Interviewer: How does a small protein grip a site that combines a strand's polar backbone, greasy helical side chains and scattered charges? That is the problem posed by the N-terminal acetyltransferase NatA from Protostomia.

The target sequence is: MVYLGHNYHMWQKQIVGRLWAMSWQKYPEDVPYGHITSLAVKRPYRRLGIAQTLMNLASRAMVENFHARYVSLHVRKSNRAALTLYKKTLHFVVSDIEPKYYADGEDAYAMKRDLKTLWDKYGPSDVPFKESKSKNTQ

The starting minibinder, 70 residues long, is: ESEEEREREAMLRFMRSLARRGAQIGLPLRVTMYPASDPPEPEPPDPEPADDEAEKYPPGGKFYITIEVQ

In silico complex, binder last:
Amino acid sequence: MVYLGHNYHMWQKQIVGRLWAMSWQKYPEDVPYGHITSLAVKRPYRRLGIAQTLMNLASRAMVENFHARYVSLHVRKSNRAALTLYKKTLHFVVSDIEPKYYADGEDAYAMKRDLKTLWDKYGPSDVPFKESKSKNTQ
Amino acid sequence: ESEEEREREAMLRFMRSLARRGAQIGLPLRVTMYPASDPPEPEPPDPEPADDEAEKYPPGGKFYITIEVQ
Repeated sequence: MVYLGHNYHMWQKQIVGRLWAMSWQKYPEDVPYGHITSLAVKRPYRRLGIAQTLMNLASRAMVENFHARYVSLHVRKSNRAALTLYKKTLHFVVSDIEPKYYADGEDAYAMKRDLKTLWDKYGPSDVPFKESKSKNTQ
Repeated sequence: ESEEEREREAMLRFMRSLARRGAQIGLPLRVTMYPASDPPEPEPPDPEPADDEAEKYPPGGKFYITIEVQ
């Protein structure tokens, strides 16, 4: 019976923020992309830019090592703080709404962040960022 | 050479790059990789506040990484 109270204190051991990520490519002809499955920062450490730093480090590494062209994630429609972070600080845009995505039935925003700016700095020089048919110049 | 080998090497470079850059900015990172065929639950070892917790990850990912700020 004493185990429940003790479990709440174990996460205090050294983990200030956590990001789960994965590399994803649905079809061989599609461009690679990253997906963030979880991003969390403990409340006492929020508003210090840790979430932004984790996201930027992960995104840069995805460009350099997986040649990712964008990063995607899902967020609860009701999570205004996360939406503000992703939209205003991290420059994600809403790409879709997925109904009843979460187990409790809440909808999710599907969001994407274009990595072109990071690609121009850190991407491979011999690989095109996107398929050329979508744009001008040869 | 197999696609799996190339992806594994890319993941190792990814993990080393993260650890190196975190150390350069004074942010000590612990990076752990999990194979996509047997992904762990994205739940911390202990209960944490889930203010911005994402739902379970979709199937079909190639591998999963945790990045933890110590």

Designer: The binder pairs its second strand with a target strand and lays its first helix against a target helix. All structures and binding outcomes here are a computer model's predictions, not measurements. Each round makes substitutions in the incumbent, the best binder so far, and is judged against it.

Interviewer: Round one brings p.Arg21Gln and p.Pro42Asp. What happens?

Designer: The binder's helical Arg21 touches target Leu57, sits near the like-charged Arg60 and forms a salt bridge with Glu64. Its loop residue Pro42 has no steady partner. Predicted affinity holds level, so the incumbent stays. The variant cannot be placed reliably, leaving its contacts unknown.

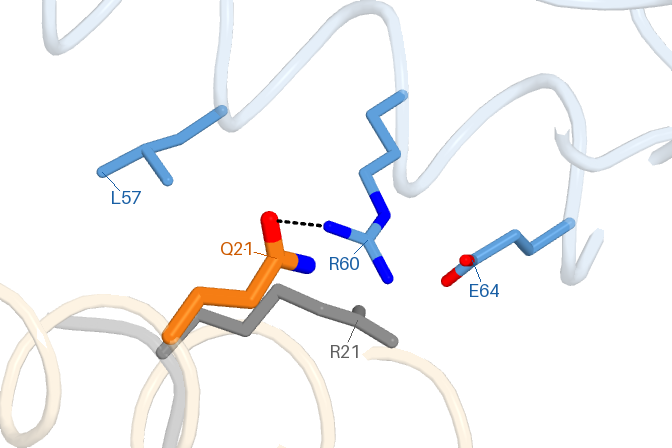
Binder p.Arg21Gln beside target Leu57, Arg60 and Glu64, with the old side chain gray, the new one orange and target residues blue. Throughout, dashed lines are the polar contacts of just the one model drawn; the text counts only contacts that most of the models share.

Interviewer: What about p.Ala54Lys with p.Tyr64Phe?

Designer: Ala54, in the binder's second helix, makes no lasting contact, while Tyr64 on its second strand rests on target Trp20 and Met22. Binding is about as likely, by the model. In a shifted pose, lysine grazes target Tyr101 and phenylalanine keeps only Met22, suggesting the hydroxyl is dispensable.

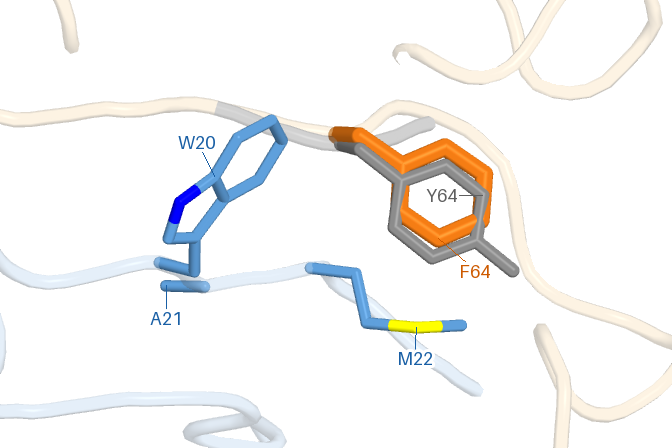
Binder p.Tyr64Phe with target Trp20, Ala21 and Met22.

Interviewer: And p.Asp46Glu?

Designer: This loop aspartate has no regular partner. Predicted affinity is essentially unchanged, plausibly because the charge is conserved, though the new pose is uncertain.

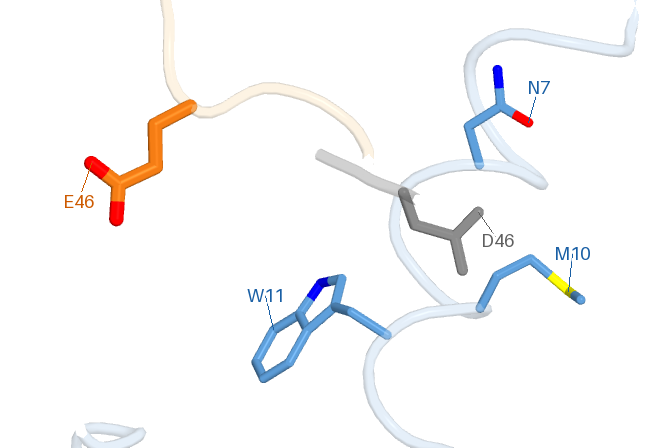
Binder p.Asp46Glu, overlaid on the earlier pose, with target Asn7, Met10 and Trp11.

Interviewer: Round four combines p.Ser17Thr, p.Glu43Met and p.Gln70Leu.

Designer: The helical serine brushes target Ala61, Glu64 and Asn65. In the loops, the glutamate skims target Arg18, and the glutamine target Gln14 and Val16. Predicted affinity rises, and all three are carried forward. The same faint contacts persist, so they neither explain the gain nor single out a substitution.

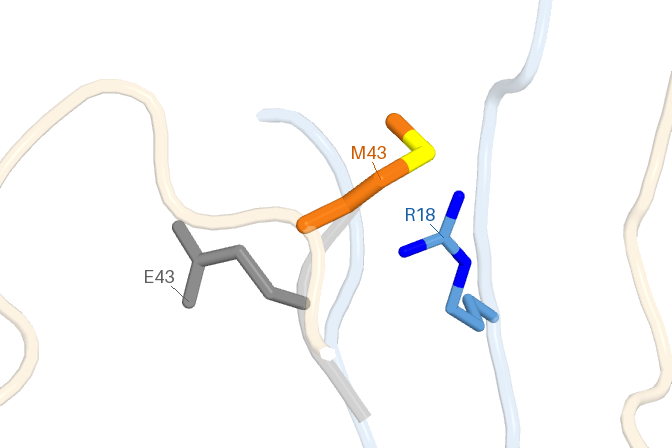
Binder p.Glu43Met with target Arg18.

Interviewer: How do p.Arg21Lys, p.Pro58Ala and p.Leu70Tyr fare?

Designer: The arginine pairs with target Glu64 beside Arg60, the loop proline lies against target Met22, Trp24 and His35, and the leucine grazes target Gln14 and Val16. This variant is less likely to bind, by the model, and has no dependable pose. Losing the proline ring's packing may contribute, but it is not tested alone.

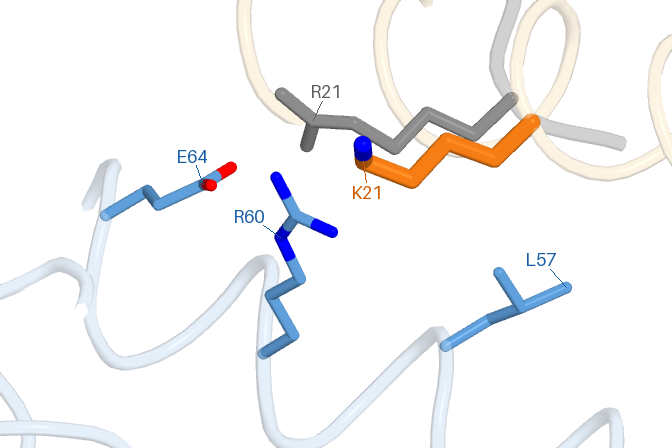
Binder p.Arg21Lys with target Leu57, Arg60 and Glu64.

Interviewer: Next come p.Leu18Tyr and p.Ala54Leu.

Designer: Leu18, in the binder's first helix, sits on target Leu57 and Ala61; the alanine is unengaged. Predicted affinity falls. Tyrosine keeps those partners and hydrogen bonds to target Glu64 and the Ala61 backbone, while the new leucine skims target Trp20, Thr37 and Ser38. Other contacts form as the pose shifts, but binder Ala10 and Met11 leave target Phe66, and binder Phe14 leaves target Met62. The larger ring may unseat the helix.

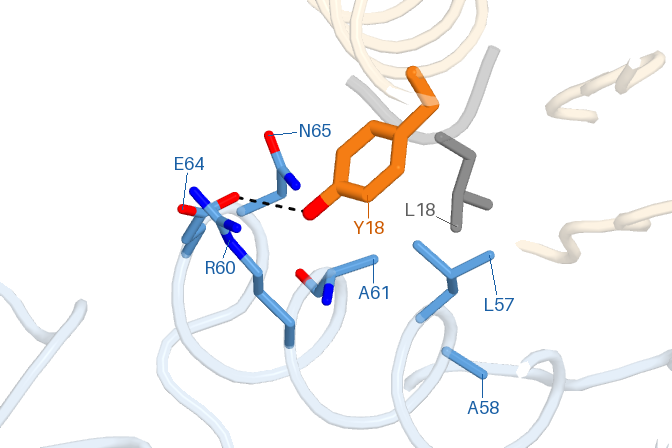
Binder p.Leu18Tyr with target Leu57, Ala61, Glu64 and their neighbors.

Interviewer: What comes of p.Leu27Tyr and p.Glu55Lys?

Designer: The loop leucine meets target Thr53, and the second-helix glutamate just reaches target Thr37 and His74. Predicted affinity hardly moves. Tyrosine adds target Ile50 and lysine finds Tyr101, but the shifted binder loses packing at target Met22 and Gly17, perhaps an even trade.

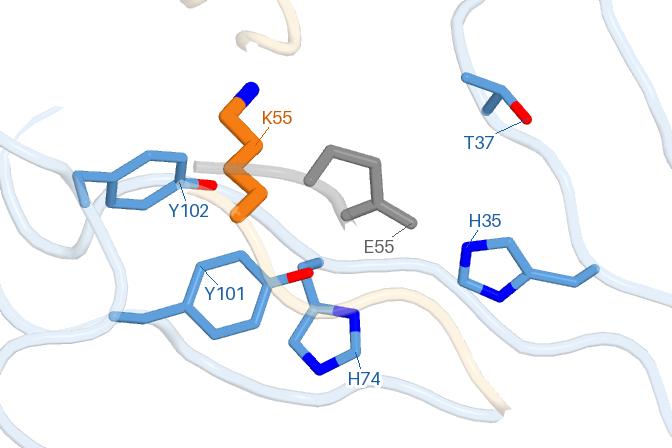
Binder p.Glu55Lys with target His35, Thr37, His74, Tyr101 and Tyr102.

Interviewer: And p.Phe14Trp with p.Ala54Val?

Designer: Phe14, on the binder's first helix, nestles among target Ala61, Met62, Asn65 and Phe66; the alanine still lacks a partner. By the model, binding becomes less likely. Tryptophan adds target Ala58, valine brushes Thr37, and the pose moves. The indole may be too bulky to sit well, although the valine could share the blame.

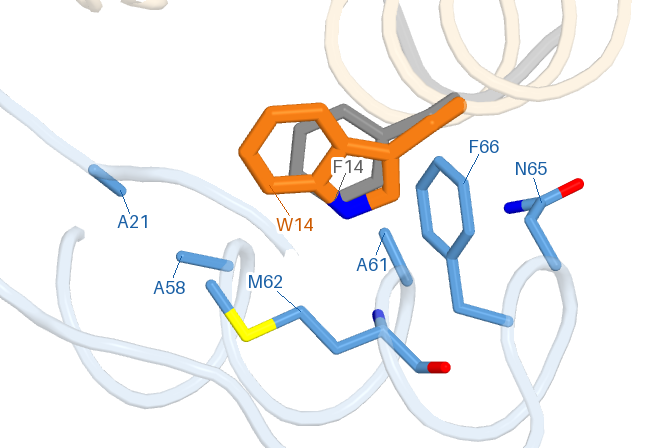
Binder p.Phe14Trp with target Ala21, Ala58, Ala61, Met62, Asn65 and Phe66.

Interviewer: Round nine is p.Ile67Trp.

Designer: This second-strand isoleucine holds target Leu19 through both a backbone hydrogen bond and packing. Predicted affinity falls sharply, and no trustworthy pose emerges. The big ring probably cannot fit while the strands stay paired.

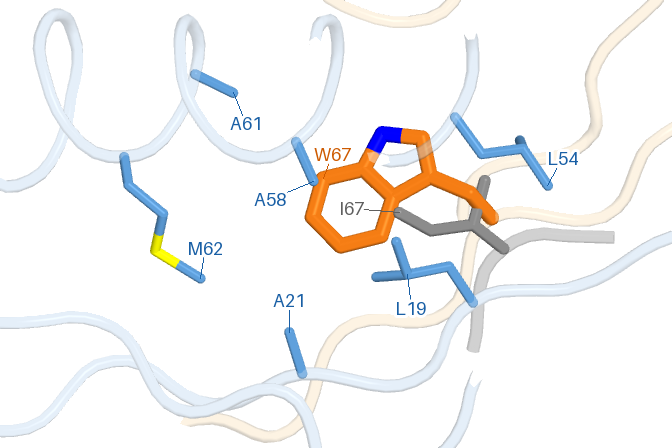
Binder p.Ile67Trp with target Leu19, Ala21, Leu54, Ala58, Ala61 and Met62.

Interviewer: What does p.Gly61Tyr do?

Designer: The loop glycine scarcely reaches target Met22 and Trp24. The variant is no more or less likely to bind, by the model. Tyrosine settles on both, but the pose shifts and binder Pro58 loses target Trp24, so one contact may simply replace another.

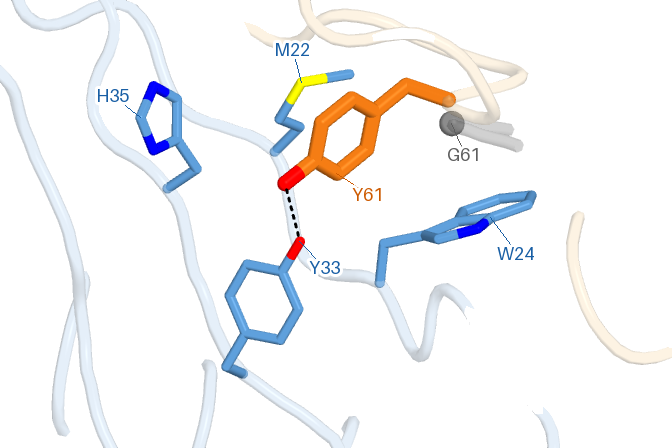
Binder p.Gly61Tyr with target Met22, Trp24, Tyr33 and His35.

Interviewer: And p.Ile65Ala?

Designer: Ile65, on the binder's second strand, shares a backbone hydrogen bond with target Ala21. Predicted affinity rises, making this the incumbent. The bond survives, the pose adjusts, and binder Thr17 gains a hydrogen bond to target Asn65. A smaller side chain likely lets the surfaces settle together.

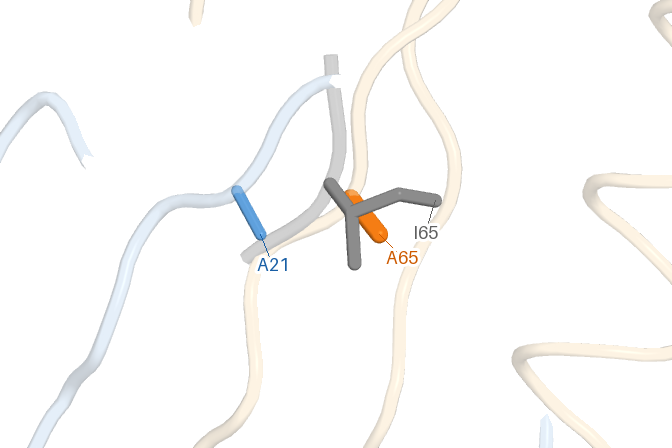
Binder p.Ile65Ala with target Ala21.

Interviewer: Round twelve pairs p.Glu48Lys with p.Thr66Leu.

Designer: The loop glutamate forms a salt bridge with target Arg46, and the strand threonine leans on target Trp20. The variant is more likely to bind, by the model, and both substitutions are kept. That bridge disappears, but leucine spans target Arg18 and Trp20. As the pose shifts, binder Glu41 pairs with target Arg18, binder Met43 reaches target Trp20, and binder Phe14 meets target Ala21. Better nonpolar cover around the tryptophan is a plausible cause, though neither substitution is isolated.

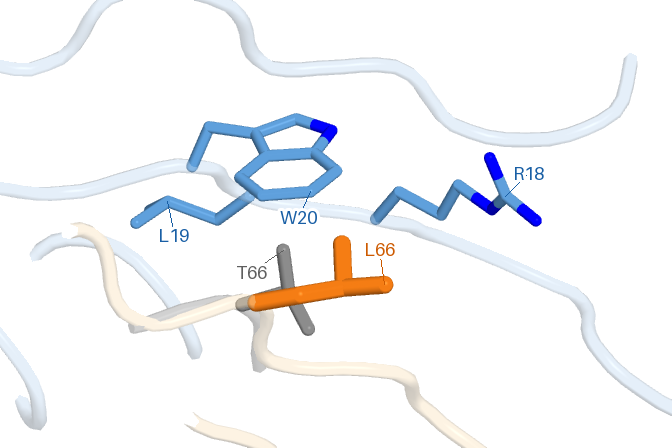
Binder p.Thr66Leu with target Arg18, Leu19 and Trp20.

Interviewer: What of p.Ile25Val, p.Glu55Pro and p.Ile67Val?

Designer: The binder's first-helix Ile25 touches target Leu57, its Glu55 is free, and its Ile67 holds target Leu19. Predicted affinity stays put. Binder Val25 only grazes target Thr53 and Leu57, the proline finds no partner, and binder Val67 preserves both bond and packing despite a pose shift. A smaller aliphatic group seems adequate on the strand.

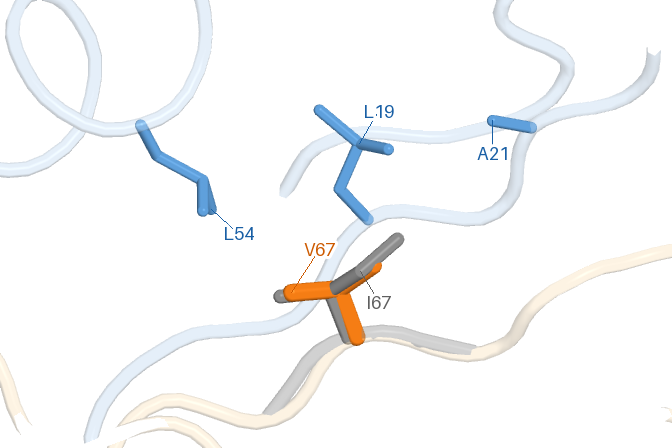
Binder p.Ile67Val with target Leu19, Ala21 and Leu54.

Interviewer: Then p.Phe14Lys, p.Ile25Glu and p.Ile67Phe?

Designer: The phenylalanine now lies among target Ala21, Ala58, Ala61, Met62, Asn65 and Phe66, while the isoleucines meet target Leu57 and Leu19, respectively. Binding is far less likely, by the model, and the pose is unresolved. Burying charges is costly, and a ring could crowd the strand, but these effects cannot be separated.

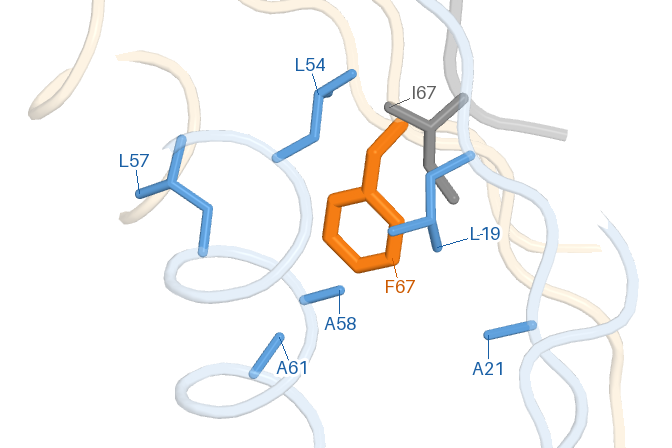
Binder p.Ile67Phe with target Leu19, Ala21, Leu54, Leu57, Ala58 and Ala61.

Interviewer: How about p.Ala65Met?

Designer: The alanine bonds through its backbone to target Ala21. Predicted affinity falls steeply. Methionine keeps that bond and presses against target Ala21 and Met62. The pose moves, and although binder Phe63 gains contacts, binder Met11 and Arg13 lose target Phe66 and Asn65. As with the earlier isoleucine, bulk here seems to hinder the helix from seating.

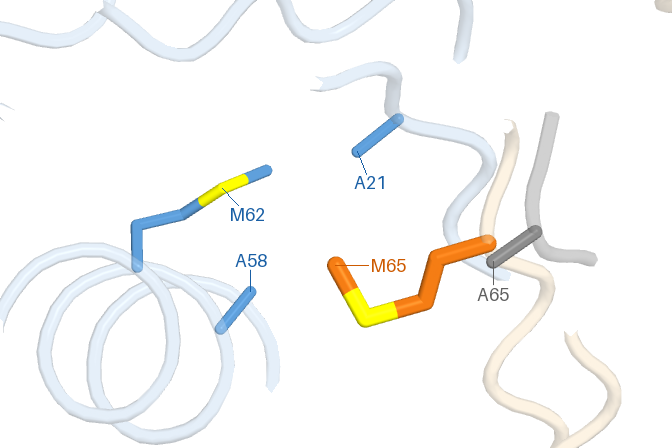
Binder p.Ala65Met with target Ala21, Ala58 and Met62.

Interviewer: Round sixteen is p.Tyr64Val.

Designer: The tyrosine lies across target Trp20 and Met22. There is no real change in predicted affinity. Valine touches both, so an aromatic ring appears unnecessary.

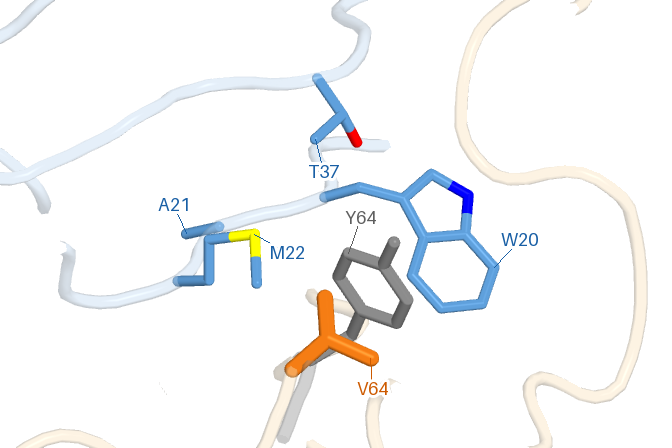
Binder p.Tyr64Val with target Trp20, Ala21, Met22 and Thr37.

Interviewer: And p.Ile25Val alone?

Designer: The isoleucine rests on target Leu57. Binding remains about as likely, by the model. Valine only brushes target Thr53 and Leu57, and binder Leu18 loses target Ala61, suggesting this end of the helix has some slack.

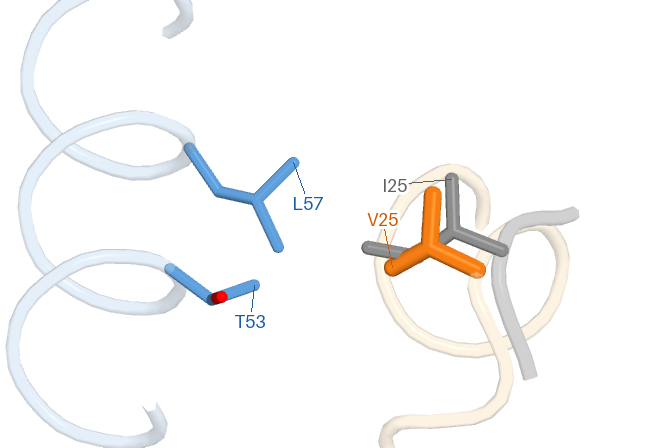
Binder p.Ile25Val with target Thr53 and Leu57.

Interviewer: What follows from p.Pro47Val, p.Ile67Leu and p.Leu70Gly?

Designer: The loop proline skims target Tyr101, the isoleucine holds target Leu19, and the terminal leucine grazes target Gln14 and Ile15. Predicted affinity is steady. Valine engages target Tyr101 and Tyr102, the new leucine keeps the strand contacts and adds target Leu54, and glycine just reaches Gln14. Binder position 67 again seems to accept a branched aliphatic group.

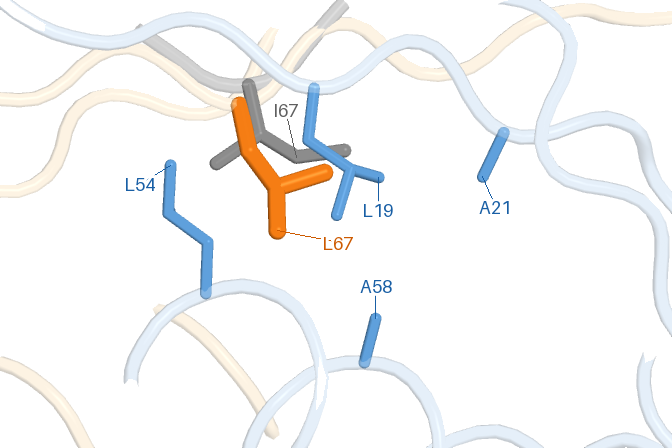
Binder p.Ile67Leu with target Leu19, Ala21, Leu54 and Ala58.

Interviewer: And p.Asp46Gly, p.Pro59Trp and p.Leu70Lys?

Designer: All three loop residues make glancing contact: aspartate with target Tyr101, proline with Trp24, and leucine with Gln14 and Ile15. Predicted affinity is much the same. Tryptophan forms a backbone hydrogen bond with target Gln25 and lies against it, Tyr27 and Pro28, while glycine and lysine stay peripheral. The contacts do not explain why this extra surface earns nothing.

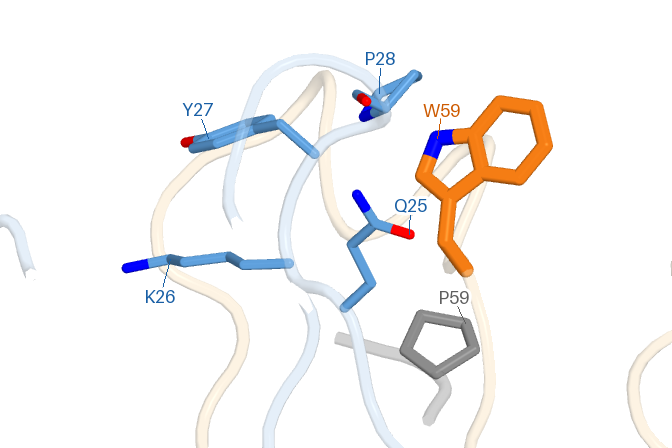
Binder p.Pro59Trp, with the old binder overlaid on the new pose, beside target Gln25, Lys26, Tyr27 and Pro28.

Interviewer: Which design comes out best?

Designer: The incumbent from round twelve, whose predicted affinity is far above the start's and whose interface is confidently modelled. It carries p.Ser17Thr, p.Glu43Met, p.Glu48Lys, p.Ile65Ala, p.Thr66Leu and p.Gln70Leu.

Its sequence is: ESEEEREREAMLRFMRTLARRGAQIGLPLRVTMYPASDPPEPMPPDPKPADDEAEKYPPGGKFYALIEVL

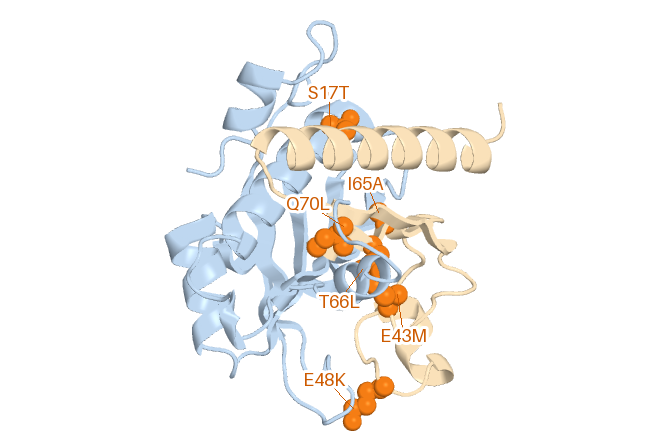
The final complex, with the target pale blue, the binder pale orange and side chains that differ from the start as orange spheres.

Interviewer: So what does this target want from a binder?

Designer: The predictions favor a paired strand beside a well-seated helix. Binder Ala65, Ile67 and Val69 make the backbone bonds to target Ala21, Leu19, Gly17 and Val16. Binder position 65 does best small, and 67 suits a branched aliphatic side chain. On the strand's other face, binder Tyr64 and Leu66 cover target Trp20, with valine also accepted at 64, while binder Glu41 and Glu68 offer negative charge to target Arg18.

On the binder's helix, the predictions favor keeping Phe14 and Leu18 against the target stretch from Leu57 to Phe66, with binder Ala10 and Met11 covering that phenylalanine, and binder Arg13 and Thr17 hydrogen bonding to target Asn65. They argue most clearly against methionine at binder position 65 and tryptophan at 67. From combined substitutions only, they also discourage bulkier side chains at 14 and 18, and charges on the helix's nonpolar face. Extra loop contacts do not reliably raise predicted affinity; the fit between helix and strand appears to matter more.